# Minibinder variants against a putative 3-methyladenine DNA glycosylase

The target is a putative bacterial 3-methyladenine DNA glycosylase.

Target sequence: MNKKLSRQFYRQPTLKVAKALLGKYLVRRIGQQKLVGRIVETEAYLGYQDEASHAFGKITARNEIMFALAGFWYVYLIYGIFSCLNIVTQEKGFPAAVLIRALEPIEGIGTMKRLRKKSNLRDLSSGPGKLCQALKIDRSLNKTKAFGQNCCLWIEQRKEPNNFKIGSSGRIGVDYAGPYWASRPWRFFIKNNQFVSKK

Starting binder: DEELKKKVAKLLKEVMEAVEKEGKAVVTMTVEEFLEFNKKVQKELKKLVLMFPEWSEDGKTVIAYLVPMDATQEEIDKLLK

Structure prediction before any mutation:
């Protein structure tokens, strides 16, 4: 039985959400079509304190959604052309989010191949920009709900074997945050999974 | 509000005593209290403690979990289970 995650799921501590999202399914609806990937890699970005987070320092137009609304998507561009998909966790006054870094392709693979212009499954969604391109995720989804009715992008629990082990490491590309925050093992991934973006 | 600030100051003191004594604290407060509490944590304690808040289903209360900055990841994971 497929169960869309409620807003309350995203109000949990961000580290708990980041780990709990592993093995769940990201669903993108485009008209009558669904594109589905299994989440295999996440990163947690924690509040004002976390010097690796977009929220470190101050509220900007770019990051304001992180400050308000658990269960809303935060989508931003990198390099001017690739999207990064984050789900906002927690609530008002504590800006936190989980970056979805990689997916195992599950449904709509033909469409993903066309959107990515790649034929190898490993190349479709094994990275934050890749998965957004594969599932046609862009800034038009920024500040939209991942819960309740009328969503076109959401995460759901499916019947799953739960036979994977979770690994953790430092987050990718956060050395600028200094040794304490760069060393936080707040990147989570399914061990021995070919679709994980790095190592 | 002076009543709110006094309440939050008392909560902050209790939390820091628990963190020092037990290596962790768990405290429940209203959202209004949490906004003031969080402001003080970020101003005064951001280099001493990590904080992990969780909102109730109705959105009116917050459970805040706190540990020292040097808490191990195992200790943090155990607390957030």
């Amino acid at each position: 039985m497929n169960k869309k995650l409620s807003r309350q799921f995203y109000r949990q501590p961000t580290l708990k959400v980041a780990k709990a999202l592993l093995g769940k399914y990201l669903v993108r609806r485009i008209g009558q079509q669904k594109l589905v990937g299994r989440i295999v890699e996440t990163e947690a970005y924690l509040g004002y304190q976390d010097e690796a987070s977009h929220a470190f320092g101050k509220i900007t137009a770019r990051n304001e959604i992180m400050f308000a609304l658990a269960g809303f998507w935060y989508v931003y561009l990198i390099y001017g052309i690739f999207s990064c998909l984050n789900i906002v966790t927690q609530e008002k006054g504590f800006p936190a989010a989980v970056l979805i870094r990689a997916l195992e392709p599950i449904e709509g693979i033909g469409t993903m191949k066309r959107l990515r212009k790649k034929s190898n499954l490993r190349d479709l969604s094994s990275g934050p920009g890749k998965l957004c391109q594969a599932l046609k995720i862009d800034r038009s989804l920024n500040k939209t709900k991942a819960f309740g009715q009328n969503c076109c992008l959401w995460i759901e629990q499916r019947k799953e074997p739960n036979n994977f082990k979770i690994g953790s490491s430092g987050r990718i590309g956060v050395d600028y945050a200094g040794p304490y925050w760069a060393s936080r093992p707040w990147r989570f991934f399914i061990k021995n999974n070919q679709f994980v973006s790095k190592k | 509000d002076e009543e709110l600030k006094k309440k939050v100051a008392k909560l902050l003191k209790e939390v820091m005593e628990a963190v020092e004594k037990e290596g962790k604290a768990v405290v429940t407060m209203t959202v209004e209290e949490f906004l003031e509490f969080n402001k003080k944590v970020q101003k005064e304690l951001k280099k001493l403690v990590l904080m992990f808040p969780e909102w109730s289903e109705d959105g009116k209360t917050v459970i805040a979990y706190l540990v020292p900055m040097d808490a191990t990841q195992e200790e943090i994971d155990k607390l957030l289970k």

Every structure and binding outcome described here is a computational prediction, not a measurement.

## 1. L50->S + E57->H + L80->W

Set against the starting design, this variant's predicted binding is far inferior. In the parent, binder L50 rests on target W181, loop residue E57 meets target Q8 and R11, and L80 covers target P13 and L15. The variant cannot be placed reliably. Lost hydrophobic packing or crowding by tryptophan could be responsible, and the start remains the parent.

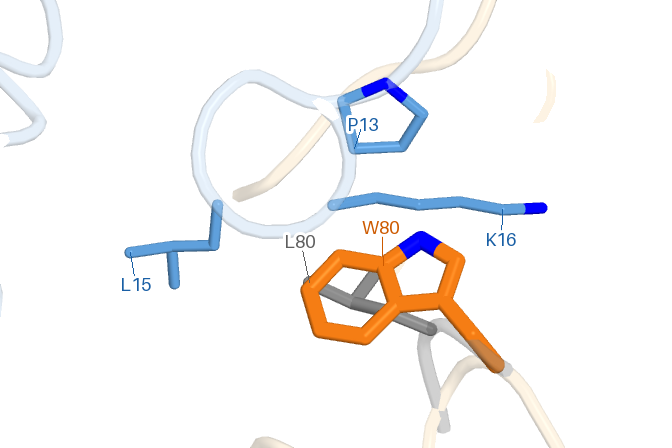
L80->W is shown with the old side chain gray, the new one orange and target P13, L15 and K16 blue. In every panel, a dashed line is a polar contact in that particular model; the text goes by what most predictions agree on, which may be fewer bonds.

## 2. N38->V + F52->I + P53->Y

This variant is dropped, as it is predicted to bind worse. On binder strand 2, F52 packs against target L15 and L46, which the smaller isoleucine only grazes. In helix 2, V38 trades a hydrogen bond to the target G93 backbone for packing on target Y48 and F94. Binder Y53 keeps proline's contacts, so the lost ring or hydrogen bond seems the likelier cause.

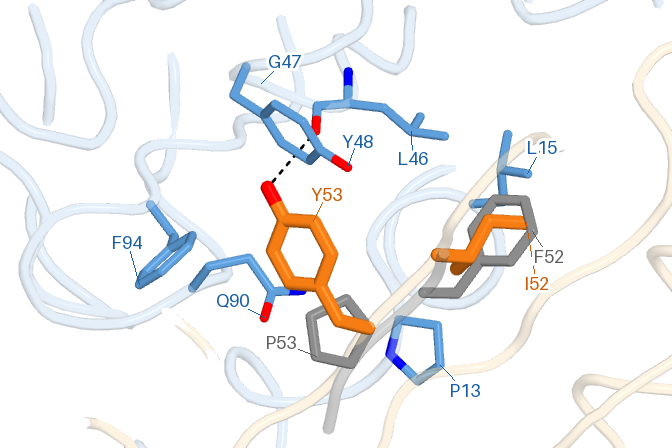
P53->Y + F52->I are shown with target P13, L15, L46, Q90 and F94.

## 3. A18->K + E54->Q + Q73->E

Judged against the parent, these edits confer improved predicted binding, and all are carried forward. In binder helix 3, E73 keeps glutamine's contacts with target P185 and W186 and adds a salt bridge to target R184. Binder Q54 extends its packing from target P13 to Q12, while position 18 makes no lasting contact. The new charge pair is a plausible source of the gain, though it is not tested alone.

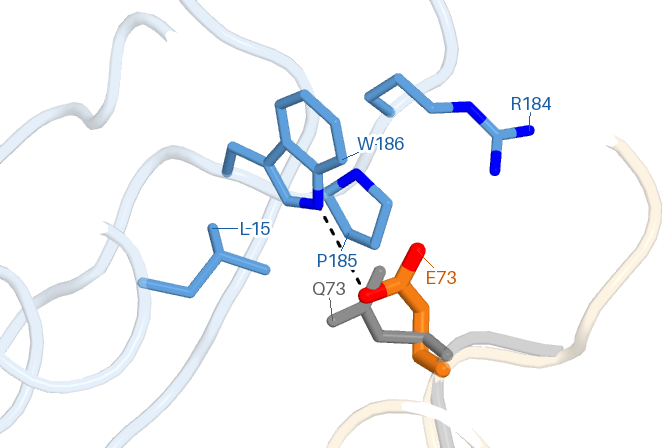
Q73->E is shown with target R184, P185 and W186.

## 4. W55->M + M69->A + E73->P

Compared with the new parent, modelled binding proves far inferior, with no dependable pose. Binder W55 had packed against target R11, Q90 and E91, and loop residue M69 against target Y180 and W181. Both replacements offer less surface, while proline removes the charge that paired with target R184 and may distort helix 3.

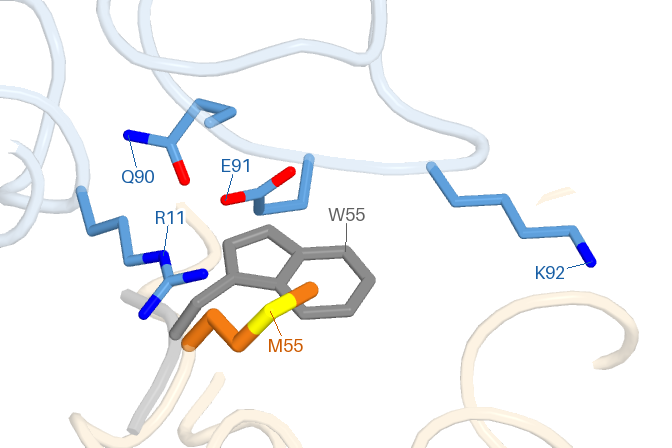
W55->M is laid onto the parent's pose beside target R11, Q90, E91 and K92.

## 5. E20->K + P53->S + A64->I

This variant is a keeper, predicted to bind better, and becomes the parent. Binder S53 retains the backbone hydrogen bond to target Q90 but gives up proline's packing on Q90 and F94. Target P13 now meets binder F52 instead of Q54. Binder positions 20 and 64 make no steady target contact before or after, so the contacts leave the gain unexplained.

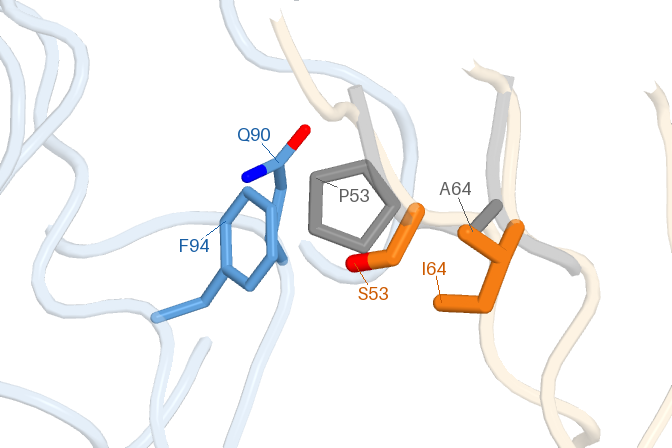
P53->S + A64->I are shown with target Q90 and F94.

## 6. E57->G

Relative to the parent, E57->G confers essentially no change in predicted binding and is not adopted. The binder loop loses its backbone hydrogen bonds to target Q8 and R11, while binder Q54 regains target P13. Those bonds may contribute little, or their loss may be offset.

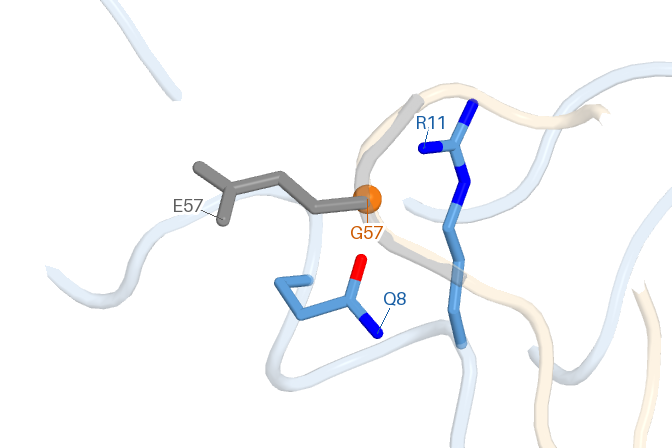
E57->G is shown with target Q8 and R11.

## 7. F34->L + Y65->E + L80->E

Set against the parent, this variant has far inferior computed binding and no trustworthy placement. Binder F34 had packed on target F94, Y65 on target P13, and L80 on target P13 and L15. Putting two carboxylates against that nonpolar patch is probably costly, although no edit is isolated.

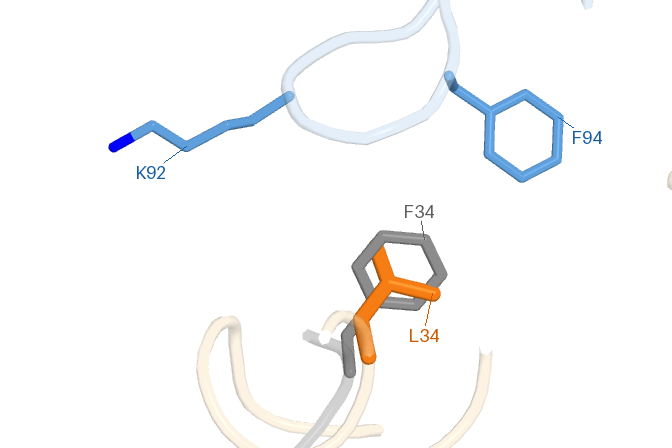
F34->L is laid onto the parent's pose beside target K92 and F94.

## 8. F52->H

The F52->H variant is dropped, being predicted to bind far worse. The parent's phenyl ring lies against target P13, L15 and L46, and with histidine no reliable complex emerges. This hydrophobic patch appears to be poorly served by a smaller, polar ring.

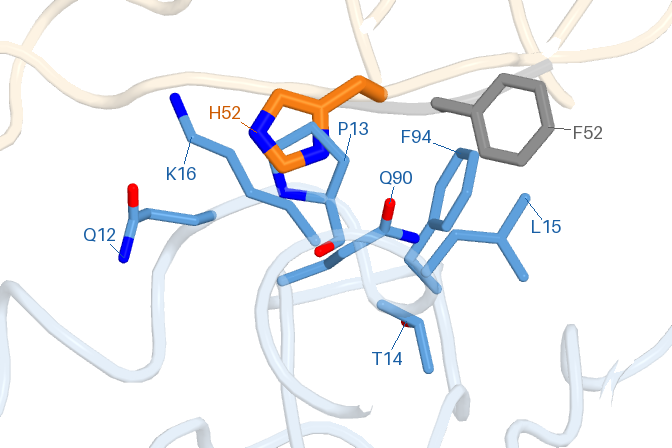
F52->H is laid onto the parent's pose near target P13, L15 and F94.

## 9. L50->W + Q54->F + M69->G

Judged against the parent, these edits confer greatly diminished predicted binding and leave the pose uncertain. Binder L50 and M69 had both leaned on target W181, and binder Q54 on target Q12. The larger aromatics may not fit, and glycine removes the side chain that covered target Y180 and W181.

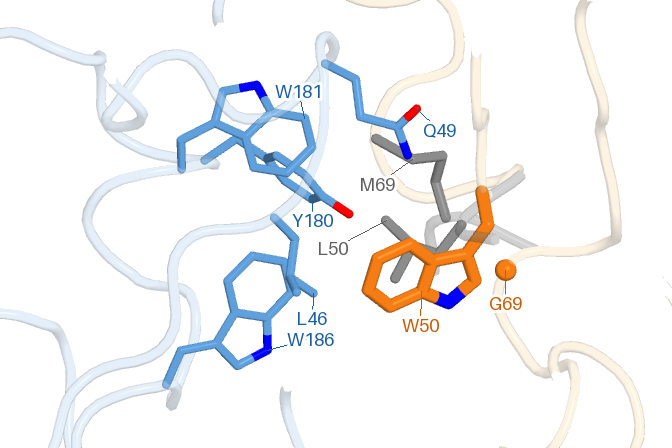
L50->W + M69->G are shown with target L46, Q49, Y180, W181 and W186.

## 10. F34->S

Compared with the parent, F34->S shows superior predicted binding and is carried forward. Serine in helix 2 still touches target F94, which now also meets binder N38 and I64. Binder Q54 picks up target P13, while S53 and W55 lose contacts with target Q90. Removing the bulky ring may let its neighbours settle around target F94.

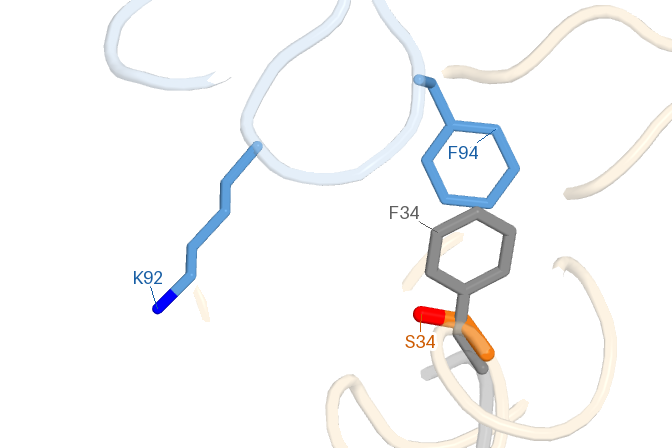
F34->S is shown with target K92 and F94.

## 11. N38->L + K46->N + D77->W

This variant is dropped, since it is expected to bind worse. Binder L38 packs on target Y48, G93 and F94 but loses the hydrogen bond to G93. Binder W77 spreads over target L15, K16, K19 and F188 at the cost of the K19 salt bridge, and binder N46 keeps the backbone bond to target Q49. The added packing apparently fails to repay the lost polar interactions.

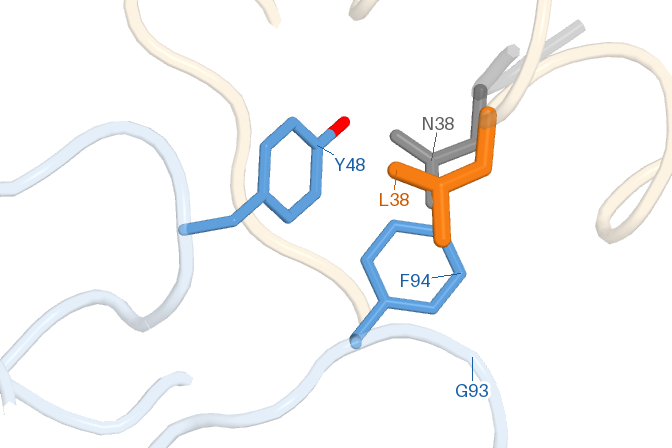
N38->L is shown with target Y48, G93 and F94.

## 12. L50->I + I76->F + L80->V

Relative to the parent, these edits confer sharply diminished modelled binding, without a credible pose. The binder's leucines had fitted against target W181, P13 and L15, while its I76 only brushed L15. Beta-branched replacements may pack poorly despite being hydrophobic, or phenylalanine may crowd helix 3.

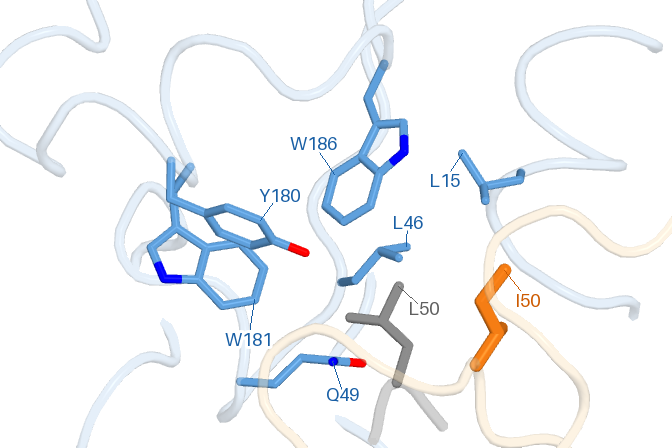
L50->I is shown with target L46, Q49, Y180, W181 and W186.

## 13. W55->E

Set against the parent, W55->E is far inferior in predicted binding. On strand 2, glutamate keeps the backbone hydrogen bonds to target Q8 and R11 and forms salt bridges with target R7 and R11. However, packing on target K92 disappears, as does binder N38's bond to target G93. Charge pairing seems a poor substitute for the broad indole surface.

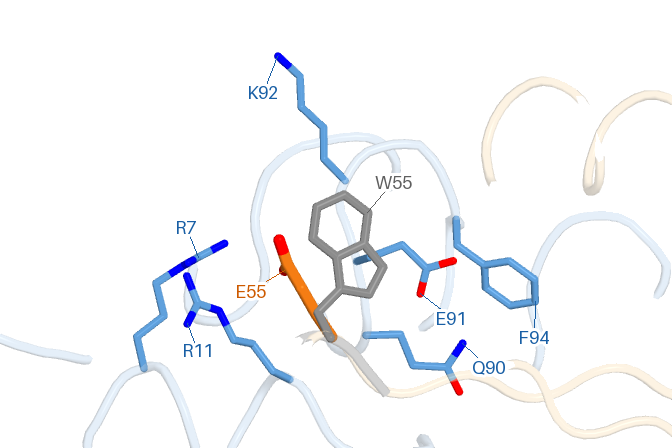
W55->E is shown with target R7, R11, E91 and K92.

## 14. Q42->I + V49->Q + F52->Q

This variant is dropped, with far worse predicted binding and no dependable pose. In the parent, binder Q42 lies against target Y48, and binder V49 bonds through its backbone to target Q49. Glutamine at binder position 52 puts a polar group by the hydrophobic patch, echoing F52->H, though the other edits may contribute.

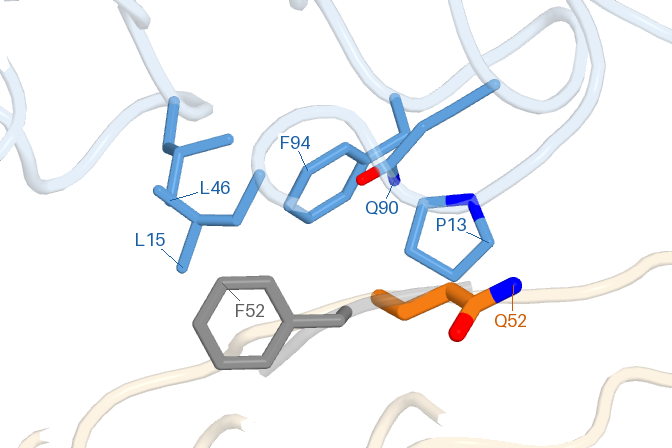
F52->Q is shown with target P13, L15 and L46.

## 15. V31->A + S53->E + W55->Y

Judged against the parent, these edits confer greatly diminished predicted binding. Binder Y55 keeps most of tryptophan's contacts but replaces packing on target K92 with a hydrogen bond to its backbone. Binder E53 still touches target F94, whereas S34 and I64 no longer do, and position 31 makes no steady contact. The smaller ring or the charge beside target F94 may be responsible.

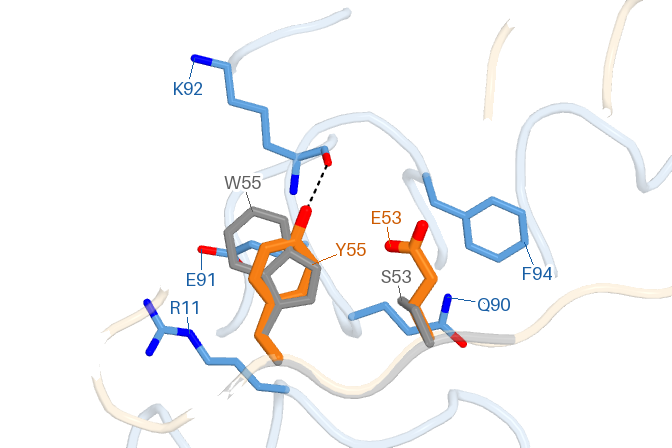
W55->Y + S53->E are shown with target R11, Q90, E91, K92 and F94.

## What the predictions favor

The best design is variant 10, predicted to bind far better than the start, with a confidently modelled interface. It carries A18->K + E20->K + F34->S + P53->S + E54->Q + A64->I + Q73->E.

Final binder: DEELKKKVAKLLKEVMEKVKKEGKAVVTMTVEESLEFNKKVQKELKKLVLMFSQWSEDGKTVIIYLVPMDATEEEIDKLLK

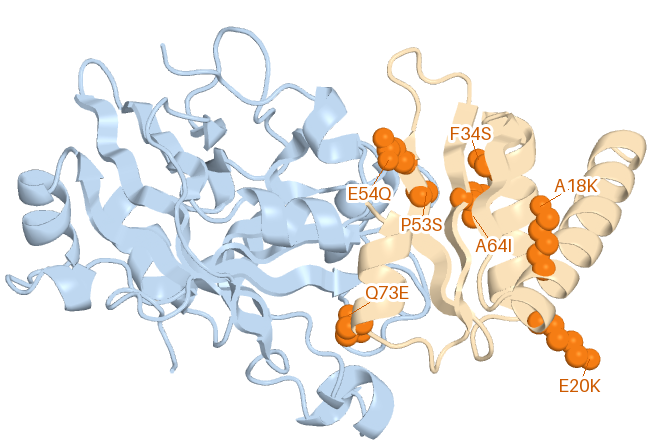
The final complex is shown with the target pale blue, the binder pale orange and side chains that differ from the start as orange spheres.

The predictions most clearly favor two aromatics on binder strand 2: F52 against target P13, L15 and L46, and W55 against target R11, E91 and K92. They also favor small serine over phenylalanine at binder position 34, with N38, S53 and I64 sharing target F94.

Evidence from combined edits is less certain. It supports nonpolar binder L50 and M69 by target W181, and binder Y65 and L80 by target P13. It also supports acidic binder E73 and D77 opposite target R184 and K19, and the binder N38 amide at target G93.

The changes to avoid are polar residues at binder position 52, replacing W55, reshaping the interface leucines, and trading polar bonds for bulk.